The binder covers a mixed surface on the YopX protein from Fulvivirgaceae: a small nonpolar patch on the strands, bordered by charged loops and a short helix near the C-terminus. The structures and binding effects described here all come from computation, and experiments might show otherwise.

The target sequence is: MDTNFYLPRKLLFKAWNKETKLLMRLDSMECIKGELVKKDHILLQFTGMYDKAGEELYEMDLVLRGTEKFVITWDGNPTAWTMMKIKDRTQQLPFTHALAKDVTRLCSYFESEKR

The starting design, a three-helix minibinder of 66 residues, is: SEEPSEEDMEIVRIIARVLRKVGVTLEKLEQIARIYFEDHGESDEEIQRIVRFSARYLRREYGYRF

Structure prediction before any mutation:
């Protein structure tokens, strides 16, 4: 069987600990009927993309493009990674490999909000 | 003398990491700080305090040239 259209993705996650306010690479979790869970944590998926300096980009990362800041989110319509302004959801665009080469990772959105 | 808060140091570390990627200047340092705080409602005075602290800290502790 020829499956050359299958392009495997790395399944990597970070976990935001809601109690300690620390972001760490996911090291353990439970999987219940295919759902990944970790108590008191928010799981954040690797997008499969890297910023201009080669840093991995995760769900809810804040990125700089020139003088503008965006958050990377998964948008169910059109079912894609997007780059969005925090306070204006009408300012969004599809987040692609080409665009990732023009951004610089700042931090996670959750890290920026604990202040 | 007061010790810097951990929150201030987290911001300094973010600024330093970004500066290494985009170029080390005071203009970019202030720009990064203002972009970081744009959604937080921080006063101009507080942003300027963080900018001055970051510049002094990076200059003194890491030899940044500003």
């Amino acid at each position: 069987m020829d499956t050359n259209f299958y392009l495997p993705r790395k399944l990597l996650f970070k976990a935001w600990n809601k109690e300690t306010k620390l972001l760490m690479r996911l090291d353990s979790m439970e999987c219940i009927k295919g759902e990944l869970v970790k108590k008191d944590h928010i799981l954040l998926q690797f997008t499969g993309m890297y910023d201009k300096a080669g840093e991995e980009l995760y769900e809810m990362d804040l990125v700089l493009r020139g003088t503008e800041k965006f958050v990377i989110t998964w948008d169910g319509n059109p079912t894609a990674w997007t780059m969005m302004k925090i306070k204006d959801r009408t300012q969004q665009l599809p987040f692609t490999h080409a665009l990732a080469k023009d951004v610089t990772r700042l931090c996670s959105y959750f890290e920026s909000e604990k202040r | 003398s007061e010790e810097p808060s951990e929150e201030d140091m987290e911001i300094v570390r973010i600024i330093a990491r970004v500066l290494r990627k985009v170029g080390v200047t005071l203009e970019k340092l202030e720009q990064i700080a203002r972009i970081y705080f744009e959604d937080h409602g921080e006063s101009d005075e507080e942003i300027q305090r963080i900018v001055r602290f970051s510049a002094r800290y990076l200059r003194r502790e890491y030899g940044y040239r500003f």

Every binder residue named below is numbered 50 or lower, and every target residue 51 or higher. At the start, the binder's first helix lays I14 and V18 against target L106, while K21 pairs with the acidic D51 and E55. Its second helix and the following loop gather around target K69. Each design is built on the running best and compared with it.

The first design combines I32V in helix 2 with I50E in helix 3. Binder I32 only grazes target L64 and L106, as I50 does R115. The design ranks better and becomes the running best. V32 still brushes L64 and E50 has no lasting partner, but K21 gains a hydrogen bond to the backbone of target R105 and V22 settles against T104, while E46 loses its salt bridge to R115. The benefit may be indirect, through a shift in how the binder sits.

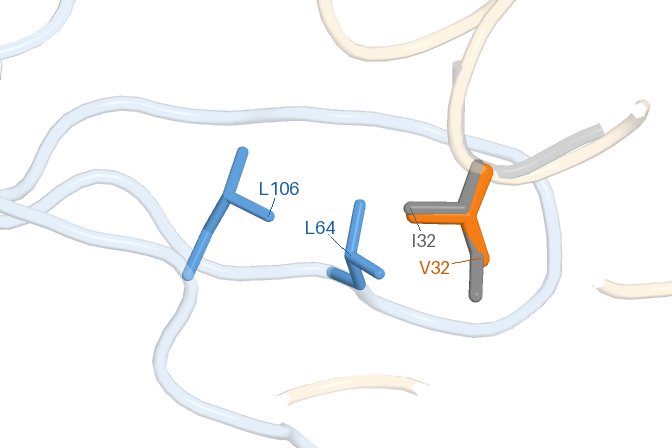
I32V beside target L64 and L106, with the old side chain in gray, the new one in orange and target residues in blue. These views use one predicted model apiece and draw its polar contacts as dashes; the description keeps to bonds found in a majority of the models.

Next come E7L, F37I and E38F. Binder E7 has no stable contact in helix 1, while in helix 2 F37 skims target R115 and E38 lies against K69 and pairs with K85. The predicted effect is strongly negative, and the binder cannot be placed reliably. Removing an acid from between two lysines is one plausible cause.

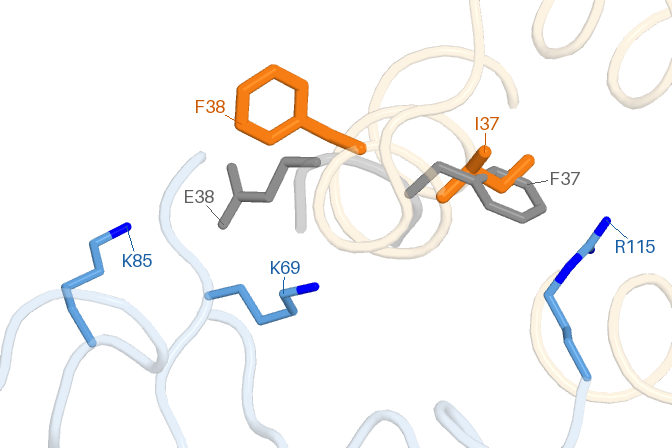
E38F and F37I laid onto the earlier design's pose, with target K69, K85 and R115.

V18F and Y36F alter a valine resting on target L106 and a tyrosine that lies against S112 and makes a backbone hydrogen bond to K69. This design ranks far worse, with no dependable binding mode. Phenylalanine may be too large for position 18, although the two substitutions are not separated here.

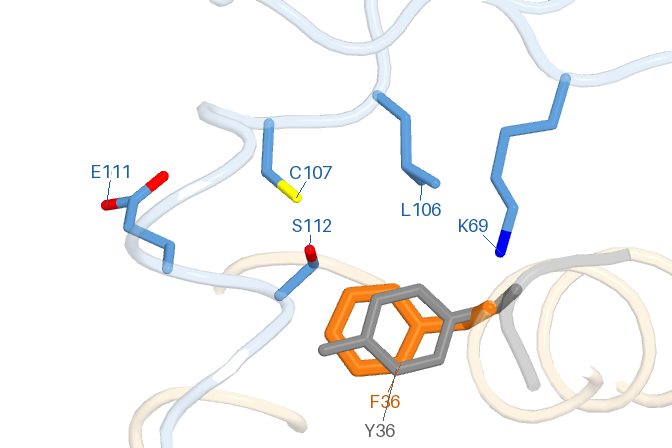
Y36F among target K69, L106, C107, E111 and S112.

I35L, Y36L and F37W change consecutive residues of helix 2. I35 sits against target L64, T67 and K69, Y36 meets K69 and S112, and F37 just reaches R115. The ranking is essentially unchanged, so the running best stays. L35 keeps the old contacts and adds E68, and W37 leans on R115, but L36 only grazes K69 and C107. Binder E38 moves its salt bridge from K85 to K69. Gains and losses may cancel.

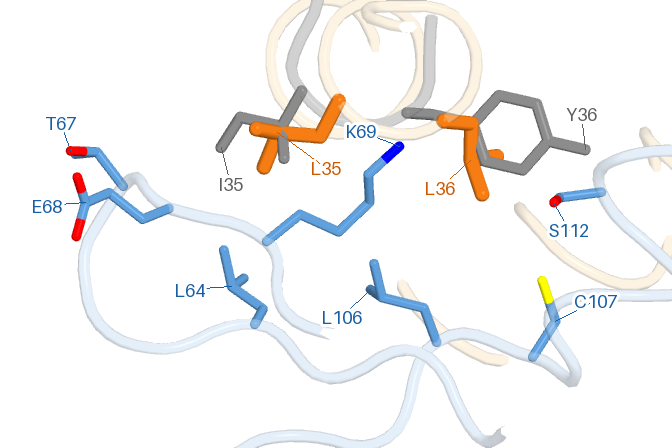
I35L and Y36L with target L64, T67, E68, K69, L106, C107 and S112.

In the design with I15V, V32I and H40L, the most engaged old residue is H40, in the loop after helix 2, which contacts target S112 and hydrogen-bonds to E113. V32 brushes L64, and I15 has no regular partner. The predicted effect is large and negative. No clear placement emerges to explain it, though leucine cannot supply histidine's side-chain hydrogen bond.

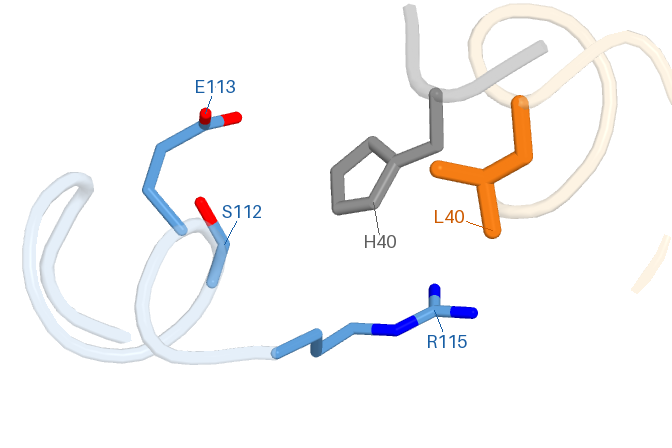
H40L near target S112, E113 and R115.

V18A, V22E, V24P and Y36F are then made together. V18 rests on target L106 and Y36 meets K69 and S112; in the loop after helix 1, V22 lies against T104 and V24 has no lasting contact. The design ranks better, and all four substitutions are carried forward. E22 forms a salt bridge with target K52, hydrogen-bonds to T104 and touches L64. F36 keeps the tyrosine's contacts, A18 skims T104 to L106, and P24 stays unengaged. Binder R17 and K21 lose their hydrogen bonds to the target backbone. A carboxylate suits the neighbouring lysine and threonine and may account for the gain, but it is not tested alone. Y36F is evidently tolerable in this setting, which points toward V18F as the earlier problem.

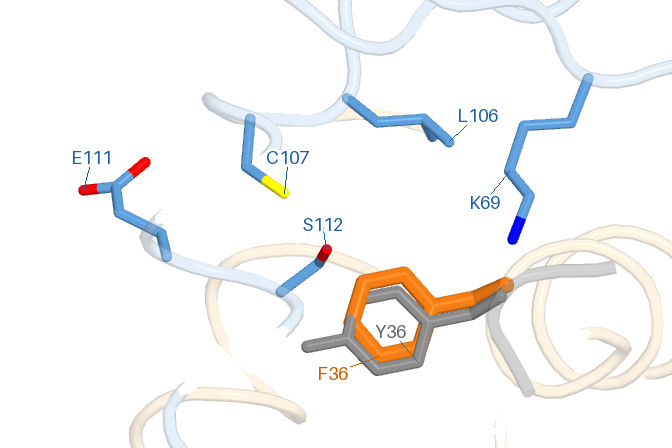
Y36F and the surrounding target residues K69, L106, C107, E111 and S112.

D8E and E10Y act early in helix 1, where D8 lightly touches target R115 and E10 pairs with K114. The predicted effect is negative. E8 finds no steady partner, and Y10 turns to E111, lying against it and forming a hydrogen bond. That contact may not repay the loss of an acid near K114.

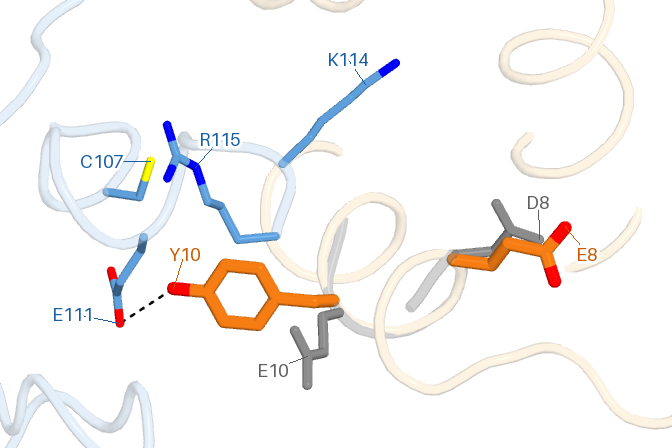
E10Y and D8E with target C107, E111, K114 and R115.

Another design carries E10L, K21N, Q31N and D39Y. Binder E10 pairs with target K114, K21 bridges D51 and E55, and Q31 grazes G66 and T67. The loop residue D39 pairs with K69 and lies against I86 and K87. The design ranks far worse and has no trustworthy pose. Removing charge pairing at several separate sites is the likely reason.

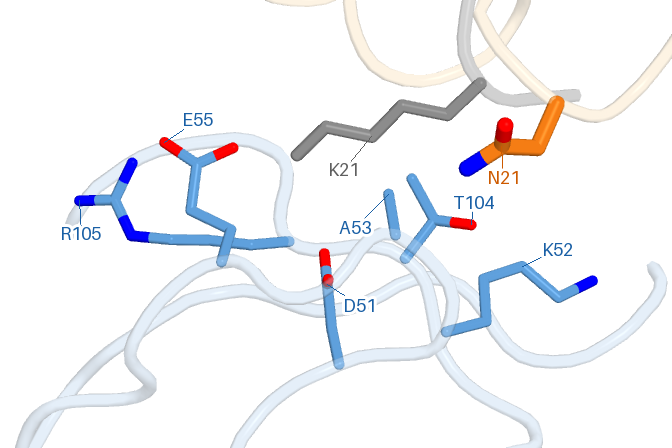
K21N beside target D51, K52, A53, E55, T104 and R105.

K21R and H40N replace the lysine that reaches past target A53 and T104 to D51 and E55, and the histidine resting on S112. The predicted effect is strongly negative. Yet R21 keeps the lysine's partners, N40 hydrogen-bonds to the S112 backbone, R17 gains a salt bridge to E55, and F36 reaches C107. The contacts do not explain the result, a reminder that keeping a charge need not preserve predicted binding.

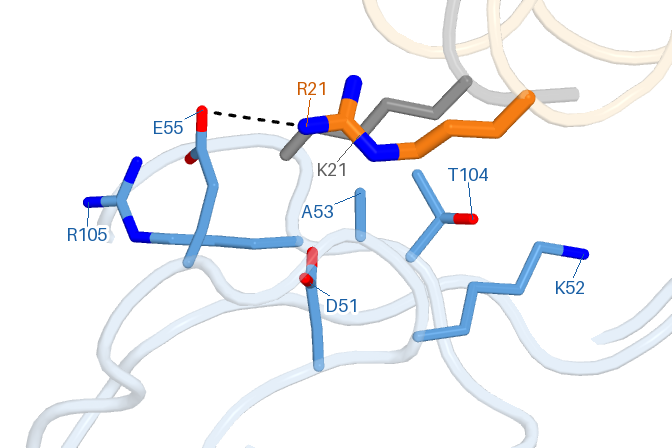
K21R with target D51, K52, A53, E55, T104 and R105.

The substitutions E7V, F36W, D39Y and E42I follow. In the running best, E7 lies against target R115 and the loop residue E42 brushes it, F36 meets K69 and S112, and D39 pairs with K69. This design ranks far worse, and its position on the target is uncertain. It strips acids from beside basic target residues, and tryptophan may also crowd position 36.

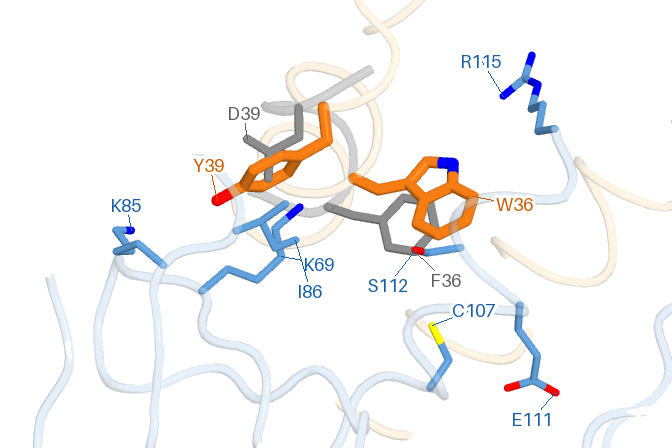
F36W and D39Y laid onto the earlier design's pose, with target K69, K85, I86, C107, E111, S112 and R115.

E10K, I14E, R17W and F37Y mainly concern helix 1. E10 pairs with target K114 and I14 rests on C107, while R17 and F37 make glancing contact with L106 and R115, respectively. A large negative effect is predicted, with no settled complex. Lysine at position 10 would face a like charge and glutamate at 14 a nonpolar patch, so either could contribute.

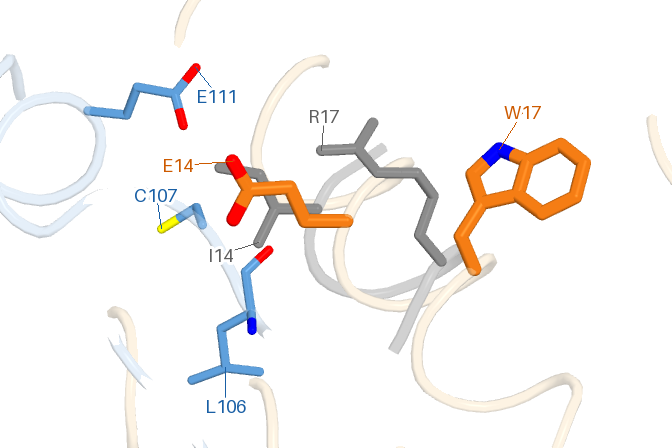
I14E and R17W superimposed on the earlier design's pose, with target L106, C107 and E111.

E10K and R17W are also combined with I14M and D39N, so the old contacts involved are those with target K114, L106 and C107, plus those of D39 with K69, I86 and K87. The design ranks far worse and cannot be docked with confidence. Asparagine keeps the shape of aspartate without its charge, which may weaken the predicted hold on K69, but the substitutions shared with the previous design are equally suspect.

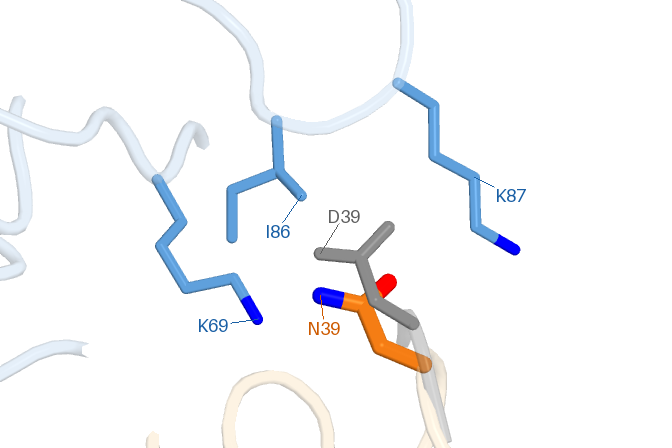
D39N laid onto the earlier design's pose, beside target K69, I86 and K87.

A18L, E22H, E38I and E42N are introduced together. A18 skims target T104 to L106, E22 engages K52, L64 and T104, E38 lies against K69, and E42 grazes R115. The predicted effect is sharply negative, leaving the binding mode unresolved. Added bulk at position 18 and the loss of acids near target lysines are both reasonable explanations.

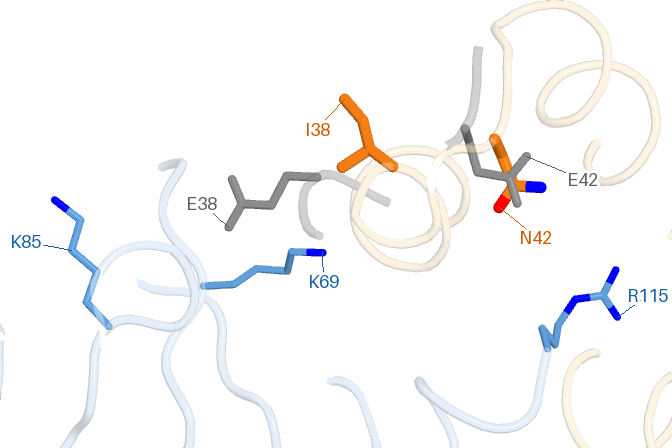
E38I and E42N with target K69, K85 and R115.

A18V, V32I and F36Y restore starting residues, accompanied by H40K. A18 and V32 lightly touch the target strands, F36 and H40 both rest on S112, and F36 also bonds to K69 through the backbone. The design ranks far worse. V18 meets T104, I32 has no lasting contact, and Y36 keeps the same partners. K40 hydrogen-bonds to the S112 backbone and pairs with E113, but binder D39 now lies close to that same glutamate. This repulsion, or the reversals at 18 and 36, may outweigh the new salt bridge.

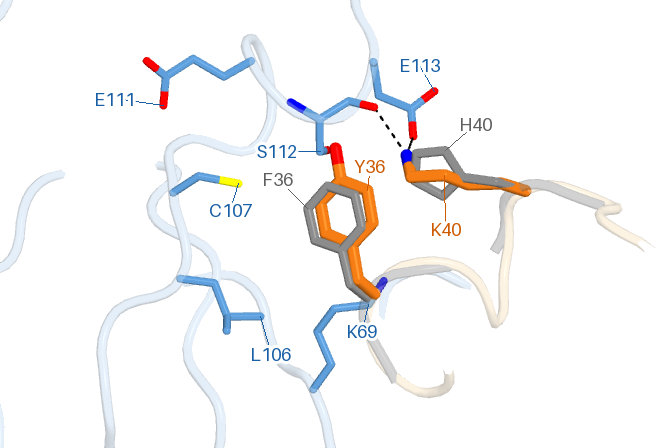
F36Y and H40K among target K69, L106, C107, E111, S112 and E113.

With E10D, V32I and E50I, the residues replaced are two glutamates, now paired with target K114 and R115, and the valine brushing L64. The predicted effect is positive, and this becomes the running best. I32 sits against L64, D10 only just reaches K114, and I50 has no steady partner. Binder H40 gains hydrogen bonds to E113 and the S112 backbone. These bonds and the closer packing may compensate for the lost salt bridges. Since the design undoes both substitutions of the first one, the preferences at 32 and 50 may depend on context, or E10D may supply the gain.

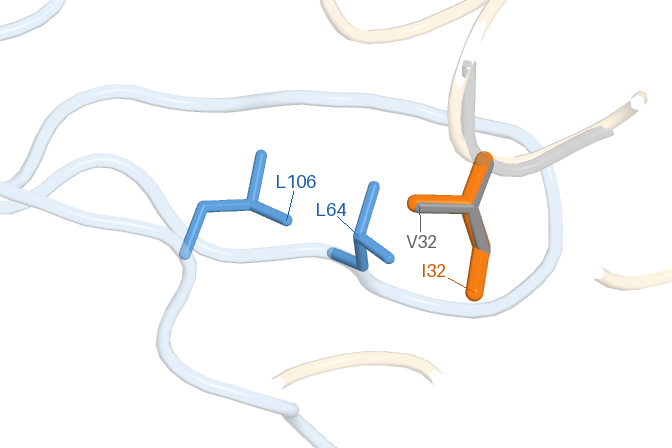
V32I beside target L64 and L106.

A18V, E22I and F36Y are made on this new background. A18 grazes target T104 and L106, E22 pairs with K52 and hydrogen-bonds to T104, and F36 meets K69 and S112. The result ranks far worse. V18 rests on L106, I22 rests on T104, and Y36 keeps the old contacts. Binder D10 gains a salt bridge to K114, while E38 loses its own to K85. Losing the polar contacts of E22 probably contributes, though A18V and F36Y also appear in an earlier poorly ranked design that keeps E22.

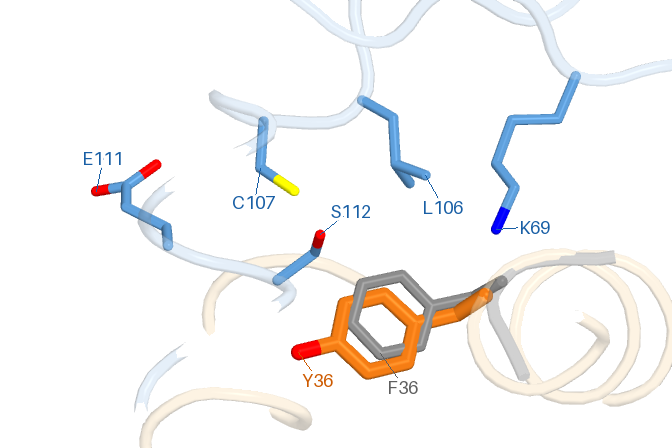
F36Y with target K69, L106, C107, E111 and S112.

A18F, E22I and E38D change the alanine near target T104 and L106, the glutamate bound to K52 and T104, and the glutamate that lies along K69 and pairs with K85. The predicted effect is strongly negative, and no reliable pose is found. Every design with leucine or phenylalanine at 18 behaves this way, which suggests limited room there. The lost charge at 22 and shorter reach at 38 may add to the cost.

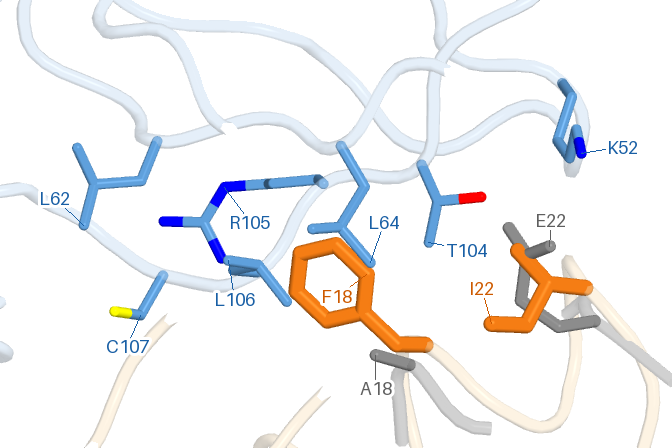
A18F and E22I laid onto the earlier design's pose, with target K52, L62, L64 and T104 to C107.

The best design overall differs from the start by E10D, V18A, V22E, V24P and Y36F. It ranks far better than the starting design, and its interface is predicted with confidence.

Its sequence is: SEEPSEEDMDIVRIIARALRKEGPTLEKLEQIARIFFEDHGESDEEIQRIVRFSARYLRREYGYRF

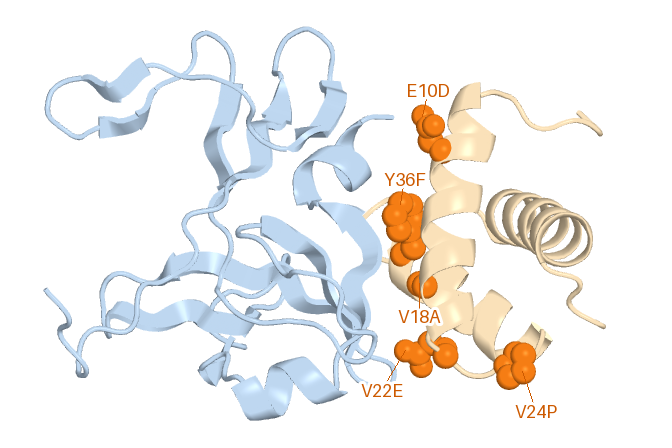
The whole final complex, with the target in pale blue, the binder in pale orange and the side chains that differ from the start as orange spheres.

The predictions favor a binder with a closely fitted nonpolar centre and complementary charges around it. In the centre, binder I14 covers target L106 and C107, I32 and I35 meet L64, and F36 rests on S112, with I35 and F36 also making backbone hydrogen bonds to K69. Toward the edge, I11 lies against R115. Around this centre, the favored residues are lysine at 21 for target D51 and E55, glutamate at 22 for K52 and T104, acids at 38 and 39 for K85 and K69, and histidine at 40 for S112 and E113. The best-ranked designs also have alanine at 18 and an acid at 10.

The predictions disfavor designs with bulk at 18, a charge at 14, a replacement for K21 or H40, or fewer acids facing the target's lysines. Because the substitutions all come in groups, these preferences are inferences, and an added contact alone is a poor guide to better predicted binding.